User: The target is a STAS domain-containing protein, with this sequence: MAAIALPENLDLKAAAPLKAALVERRGAAIEIEADKVRRLGGLCLQVLLAGRKAWEQDGQVFSIKGPSEAFVETIRLFGAEGALLSAEFQGAES

The starting design is a 91-residue minibinder: PSEAEEVKSLVRMVEEQYRKDPERFKSPKIKERFIEQLAEFMSELLKVSGGGEYDPDDPDSIAELVRKNAPGLQLPDDMVKEVARRVYEMR

In silico complex, binder last:
């Protein structure tokens, strides 16, 4: 199980390091800790969406853990909550 | 896909949410986030489009960029100008 703790400011400059961190950890299930995020920019969101698709293609779990209010508000603005806040946050337990 | 096409895909995602519930975007908090996100996208389009088509030092040129790259929103002129002003400040 791999993990990434997202920084408070996911602005334009954070997109490349975030992509690199995901690439480095590809091949295993991952938890994205989003509890400290105060700003999520569109490019970083795009990196997360692409990462989610890559993990899904690998058949590996990609989960967002503890998303902050700022994180959720941004992904709702893009209509991306279903892609990033999957069944775990939509209450489907088995 | 080019960087410009990726940013345009993000614009289309926001366009869809606005179209679904435009009244939601009249809330001051949501409207502010919407304008802020649009300004970020247009700033990226201005940078990655190669620079020659739009003048980053001309607010009217930035306003043209905003209208052409978010046509599905049919934004009021005052909102286009506010987004363009923020793009100018971010340049």
């Amino acid at each position: 199980m791999a993990a990434i703790a997202l920084p408070e400011n996911l602005d334009l400059k954070a997109a490349a390091p975030l992509k690199a961190a995901l690439v480095e950890r590809r091949g295993a299930a991952i938890e994205i800790e989003a509890d400290k995020v105060r700003r999520l920019g569109g490019l970083c969101l795009q990196v997360l969406l692409a990462g989610r698709k890559a993990w899904e293609q690998d058949g590996q779990v990609f989960s967002i853990k503890g998303p902050s209010e700022a994180f959720v508000e941004t992904i709702r603005l893009f209509g991306a909550e279903g892609a990033l806040l999957s069944a775990e946050f939509q209450g489907a337990e088995s | 896909p080019s960087e410009a096409e990726e940013v345009k895909s993000l614009v289309r995602m926001v366009e869809e949410q606005y179209r679904k519930d435009p009244e939601r975007f009249k809330s001051p908090k949501i409207k502010e986030r919407f304008i802020e996100q649009l300004a970020e996208f247009m700033s990226e389009l201005l940078k990655v489009s190669g620079g020659g088509e739009y003048d980053p030092d001309d607010p009217d040129s930035i306003a043209e960029l905003v209208r052409k790259n978010a046509p599905g929103l049919q934004l009021p002129d005052d909102m286009v100008k506010e987004v363009a002003r923020r793009v100018y400040e971010m340049r």

How does it sit on the target?

Reply: All structures and binding outcomes here are computed rather than measured. On the binder's first helix, Leu10, Met13, Val14 and Gln17 gather around target Phe78. Phe25, on the second, meets target Leu77. On the third, Gln37 and Phe41 also reach target Phe78, Glu40 and Glu44 lie against target Leu12, and Lys29 and Arg33 form salt bridges with target Glu73.

User: Binder Phe34, on the third helix, only grazes target Leu77. Is a variant with valine in place of Phe34 worse at binding than the start?

Reply: No, it is predicted to be far better, and it becomes the baseline. Valine also just brushes Leu77, so its own contacts don't explain the gain. Binder Gln37 now meets target Gly41, suggesting that the smaller residue lets the helix settle differently.

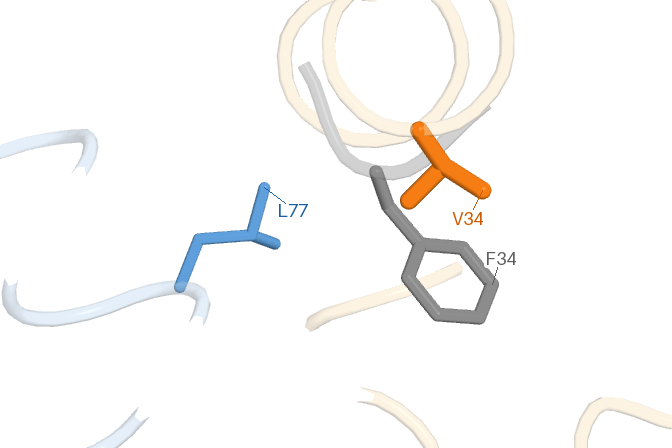
Valine in place of Phe34 beside target Leu77, with the old side chain gray, the new one orange and target residues blue. Each close-up shows one of several predicted models, with close polar atoms joined by dashes; the text goes by what most predictions agree on, which may be fewer bonds.

User: Binder Glu40 touches target Leu12 and pairs with target Arg39. Is tyrosine in place of Glu40 harmful or helpful?

Reply: Very harmful, by the prediction, so glutamate stays. Tyrosine rests against Arg39 but loses the salt bridge and the Leu12 contact, while binder Gln37 leaves target Gly41. A bulky neutral ring probably suits this spot poorly.

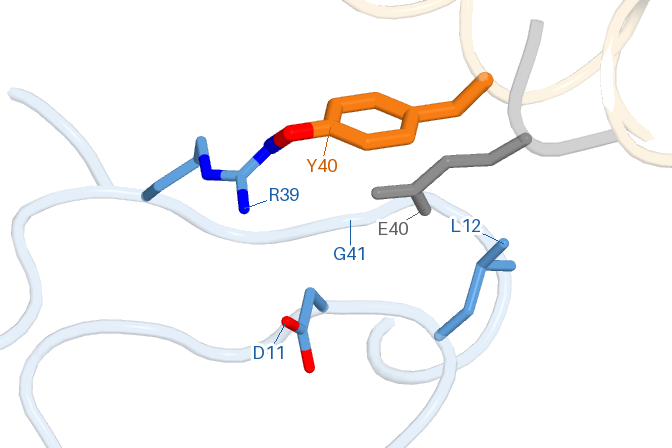
Tyrosine in place of Glu40, with target Asp11, Leu12, Arg39 and Gly41.

User: Binder Glu36, on the same helix, hardly reaches target Arg39. What is the net effect of aspartate in place of Glu36?

Reply: Essentially none is predicted, and the baseline stands. Aspartate forms a salt bridge with Arg39 and binder Val14 reaches target Leu77, but binder Lys29 loses its bridge to target Glu73. These changes may cancel.

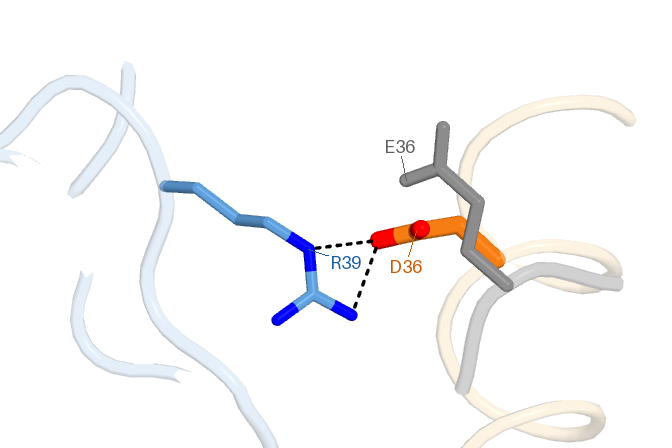
Aspartate in place of Glu36, with target Arg39.

User: Binder Val14 leans on target Phe78. Could isoleucine in place of Val14 weaken the interaction?

Reply: Unlikely; binding is expected to stay similar, and valine is kept. The longer side chain touches target Leu77 as well as Phe78, apparently to little benefit.

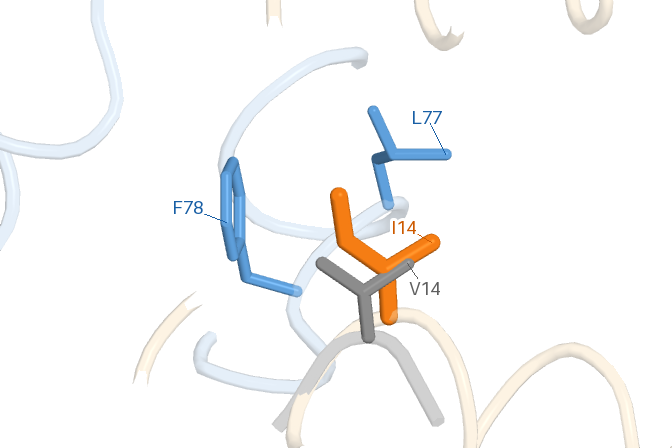
Isoleucine in place of Val14, with target Leu77 and Phe78.

User: Binder Leu10 nestles among target Gly42, Leu43, Gln46 and Phe78. Which direction does binding move with histidine in place of Leu10?

Reply: Sharply downward in the prediction, so leucine stays. Histidine hydrogen-bonds to the Gly42 backbone but loses Leu43. Binder Glu44 also loses target Leu43, and binder Gln37 loses target Gly41. The hydrogen bond probably cannot repay the loss of a close nonpolar fit.

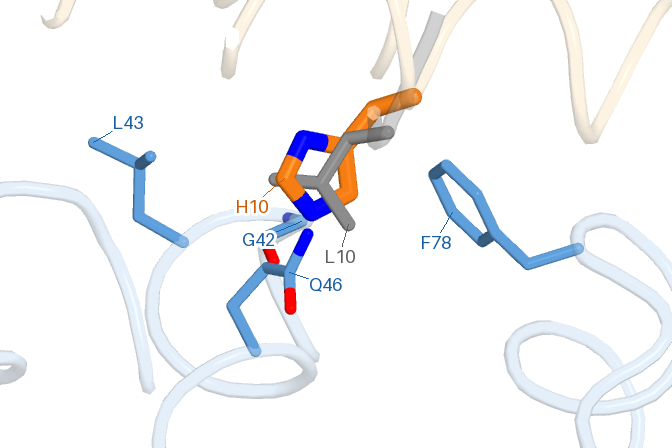
Histidine in place of Leu10, with target Gly42, Leu43, Gln46 and Phe78.

User: Binder Glu44 lies against target Leu12 and Leu43. Briefly: lysine in place of Glu44, and binding?

Reply: It improves predicted binding, and this variant becomes the baseline. Lysine touches the same leucines, so the contacts offer no clear explanation. Its longer hydrocarbon stem or opposite charge may suit the site better.

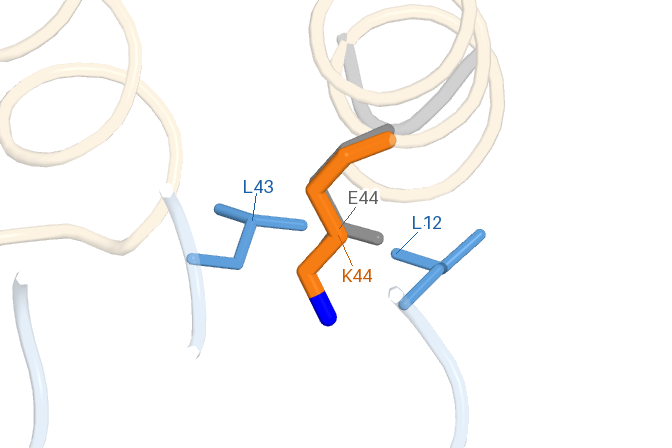
Lysine in place of Glu44, with target Leu12 and Leu43.

User: Binder Gln37 hydrogen-bonds to the target backbone at Leu40 and Gly42 and touches target Gly41 and Phe78. Binder Glu40 contacts target Leu12, hydrogen-bonds to its backbone and pairs with target Arg39. Is a variant with serine in place of Gln37 and tyrosine in place of Glu40 worse than the baseline?

Reply: Yes, it is predicted to be far worse, and neither substitution is kept. No reliable bound arrangement emerges. Serine may be too short for glutamine's hydrogen bonds, but the tyrosine was already damaging alone, so serine's share is unknown.

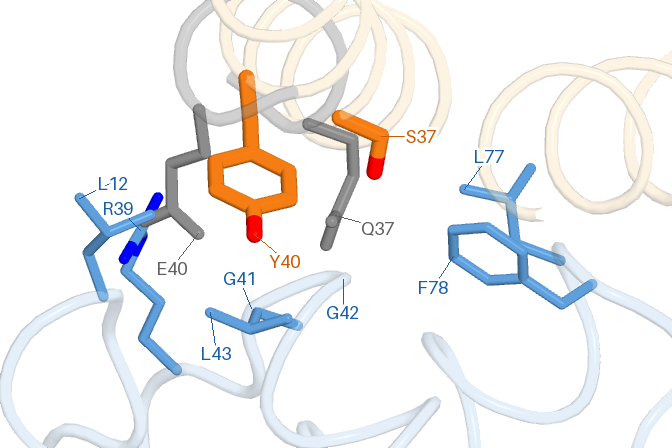
Serine in place of Gln37 and tyrosine in place of Glu40, with target residues including Leu12, Arg39, Gly41, Gly42 and Phe78.

User: Is tyrosine in place of Leu10, the binder residue against target Gly42, Leu43, Gln46 and Phe78, harmful or helpful?

Reply: Harmful, apparently, with a large predicted loss, so the baseline holds. The binder cannot be placed with confidence. The ring may be too large to lie so close to the target helix.

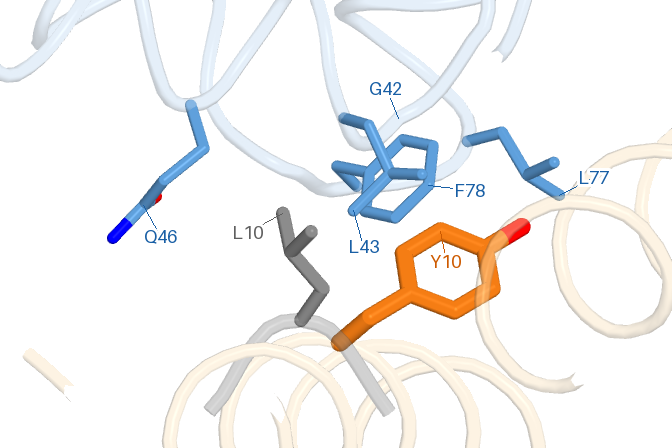
Tyrosine in place of Leu10, laid onto the baseline's pose, with target Gly42, Leu43, Gln46, Leu77 and Phe78.

User: On the binder's third helix, Lys29 pairs with target Glu73, while Ser43 makes no lasting target contact. What is the net effect of arginine in place of Lys29 and alanine in place of Ser43?

Reply: No appreciable change is predicted, and neither is carried forward. Arginine keeps the salt bridge and alanine finds no consistent partner, which probably leaves the interface much as it was.

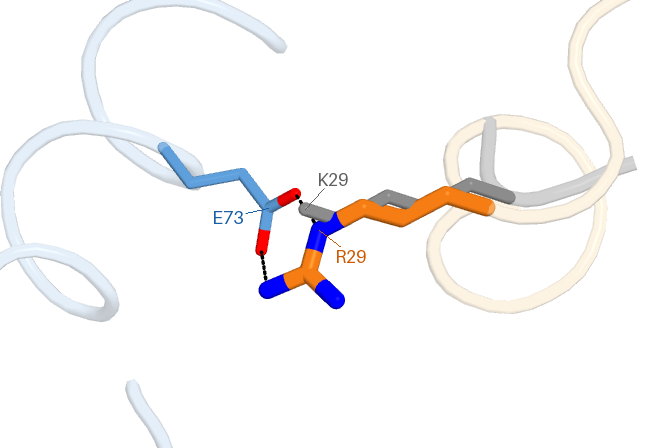
Arginine in place of Lys29, with target Glu73.

User: Binder Glu6, on the first helix, skims target Gln46. Could tryptophan in place of Glu6 weaken the interaction?

Reply: Yes, it is expected to, and it is set aside. Tryptophan lies against target Gln46 and Val47, but binder Phe41 loses target Leu43 and binder Lys44 loses target Leu12. The large ring may tilt the third helix away.

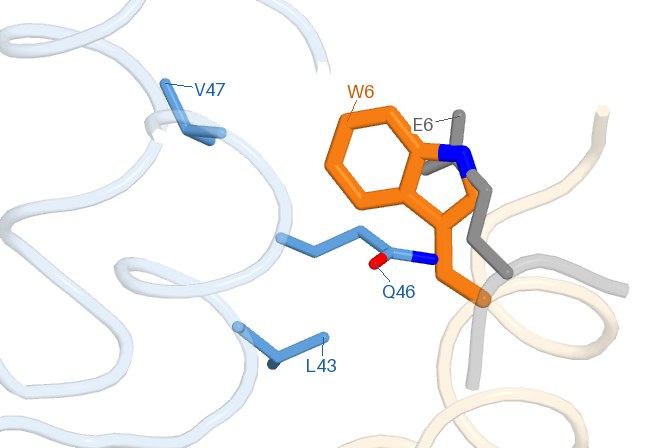
Tryptophan in place of Glu6, with target Leu43, Gln46 and Val47.

User: Which direction does binding move with tryptophan in place of Leu10, amid target Gly42, Leu43, Gln46 and Phe78?

Reply: Predicted binding falls steeply, so leucine remains. There is no trustworthy pose to inspect, but the double ring plausibly overfills the space.

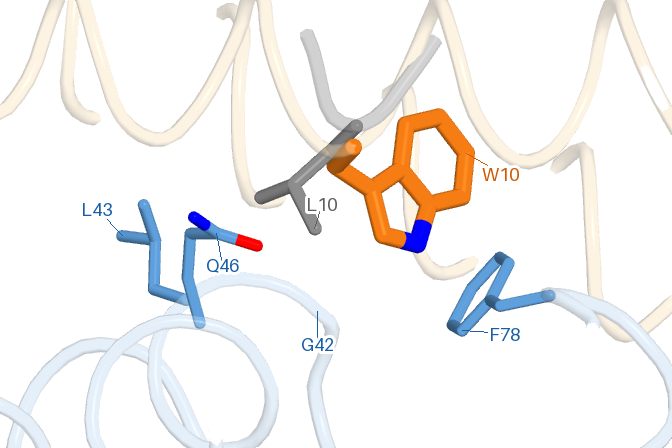
Tryptophan in place of Leu10, with target Gly42, Leu43, Gln46 and Phe78.

User: Binder Phe41 meets target Gly42, Leu43 and Phe78. Briefly: histidine in place of Phe41, and binding?

Reply: Little or no predicted effect, and phenylalanine stays. Histidine retains only Phe78, suggesting that the other contacts matter less from this position.

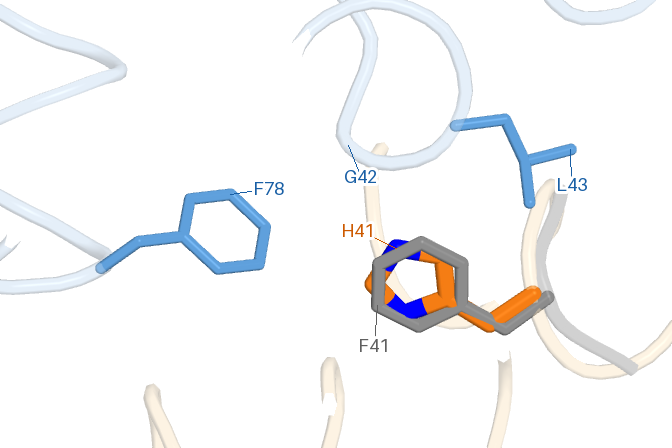
Histidine in place of Phe41, with target Gly42, Leu43 and Phe78.

User: Binder Leu10 and Val14 share target Phe78, and Leu10 also meets target Gly42, Leu43 and Gln46. Is a variant with valine in place of Leu10 and alanine in place of Val14 worse than the baseline?

Reply: Yes, much worse as modelled, and it is dropped. Both still touch Phe78, and binder Met13 gains target Leu49, but position 10 loses Leu43. The smaller side chains probably leave the interface underfilled, though neither can be blamed alone.

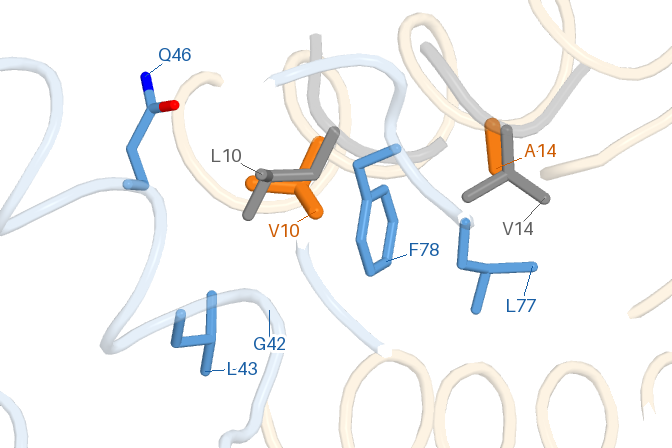
Valine in place of Leu10 and alanine in place of Val14, with target Gly42, Leu43, Gln46, Leu77 and Phe78.

User: Is phenylalanine in place of Leu10, at that same patch around target Gly42 and Phe78, harmful or helpful?

Reply: Severely harmful, according to the prediction, and the baseline is unchanged. The binder's placement becomes uncertain. Phenylalanine is nonpolar like leucine, so size and shape seem to matter here too.

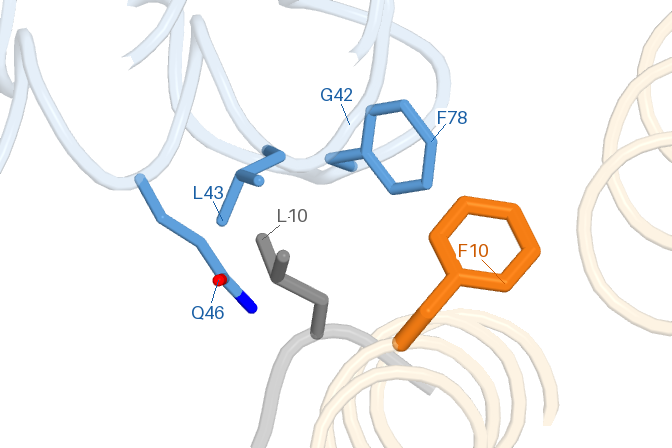
Phenylalanine in place of Leu10, with target Gly42, Leu43, Gln46 and Phe78.

User: Binder Met13 rests on target Phe78. What is the net effect of tyrosine in place of Met13?

Reply: A large net loss in predicted binding, so methionine stays. No dependable complex emerges. A rigid ring may fail to fit where flexible methionine can bend.

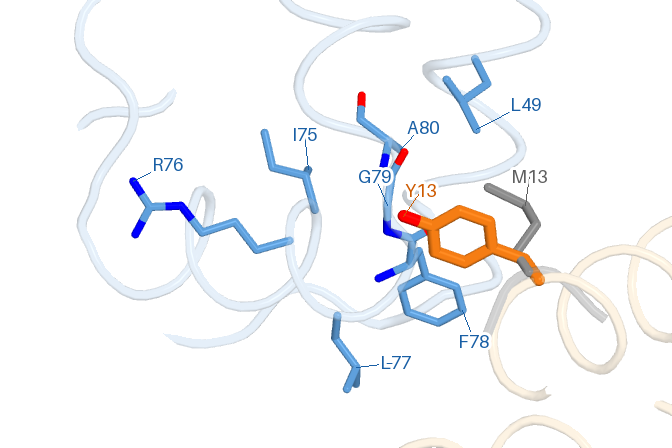
Tyrosine in place of Met13, laid onto the baseline's pose, with target residues including Leu49, Leu77, Phe78 and Gly79.

User: Binder Glu6 only brushes target Gln46, and binder Arg33 pairs with target Glu73. Could isoleucine in place of Glu6, together with methionine in place of Arg33, weaken the interaction?

Reply: Unlikely; the pair is predicted to strengthen it, and both are kept. Isoleucine settles against Gln46. Methionine gives up the salt bridge and lies along target Glu73, Thr74 and Leu77, while binder Val14 also reaches Leu77. Broader nonpolar contact probably helps, but neither substitution can be credited alone.

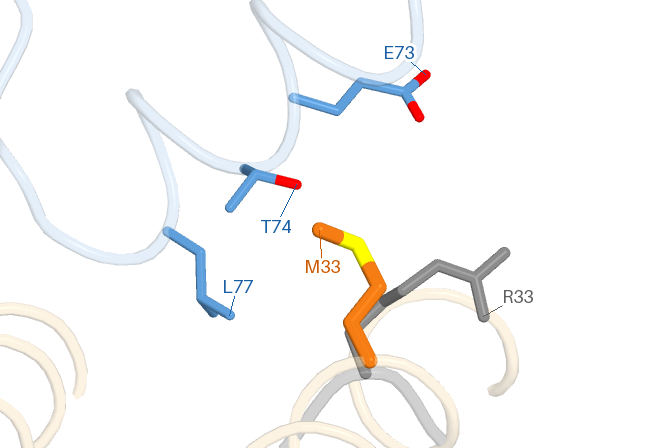
Methionine in place of Arg33, with target Glu73, Thr74 and Leu77.

User: Which design comes out best overall?

Reply: That variant, which is predicted to bind far better than the start. It carries isoleucine in place of Glu6, methionine in place of Arg33, valine in place of Phe34 and lysine in place of Glu44.

Its sequence is: PSEAEIVKSLVRMVEEQYRKDPERFKSPKIKEMVIEQLAEFMSKLLKVSGGGEYDPDDPDSIAELVRKNAPGLQLPDDMVKEVARRVYEMR

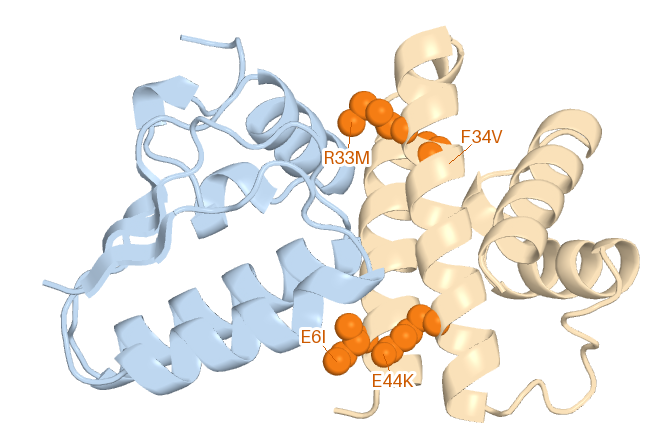
The whole final complex, with the target pale blue, the binder pale orange and side chains that differ from the start as orange spheres.

User: What does this target want from a binder?

Reply: The predictions favor closely fitted nonpolar side chains over target Gly42, Leu43, Leu77 and Phe78. On the binder's first helix, that means leucine at 10, flexible methionine at 13, and valine or isoleucine at 14. On the third, they favor valine over phenylalanine at 34 and lysine over glutamate at 44, while 41 accepts phenylalanine or histidine. Isoleucine at 6 and methionine at 33 are favored as a pair.

Binder Gln37 and Glu40 supply hydrogen bonds to the target backbone and look worth keeping. Either lysine or arginine at binder position 29 can pair with target Glu73.

The predictions argue against rings at binder position 10, tyrosine at 13 or 40, tryptophan at 6, and shrinking 10 and 14 together.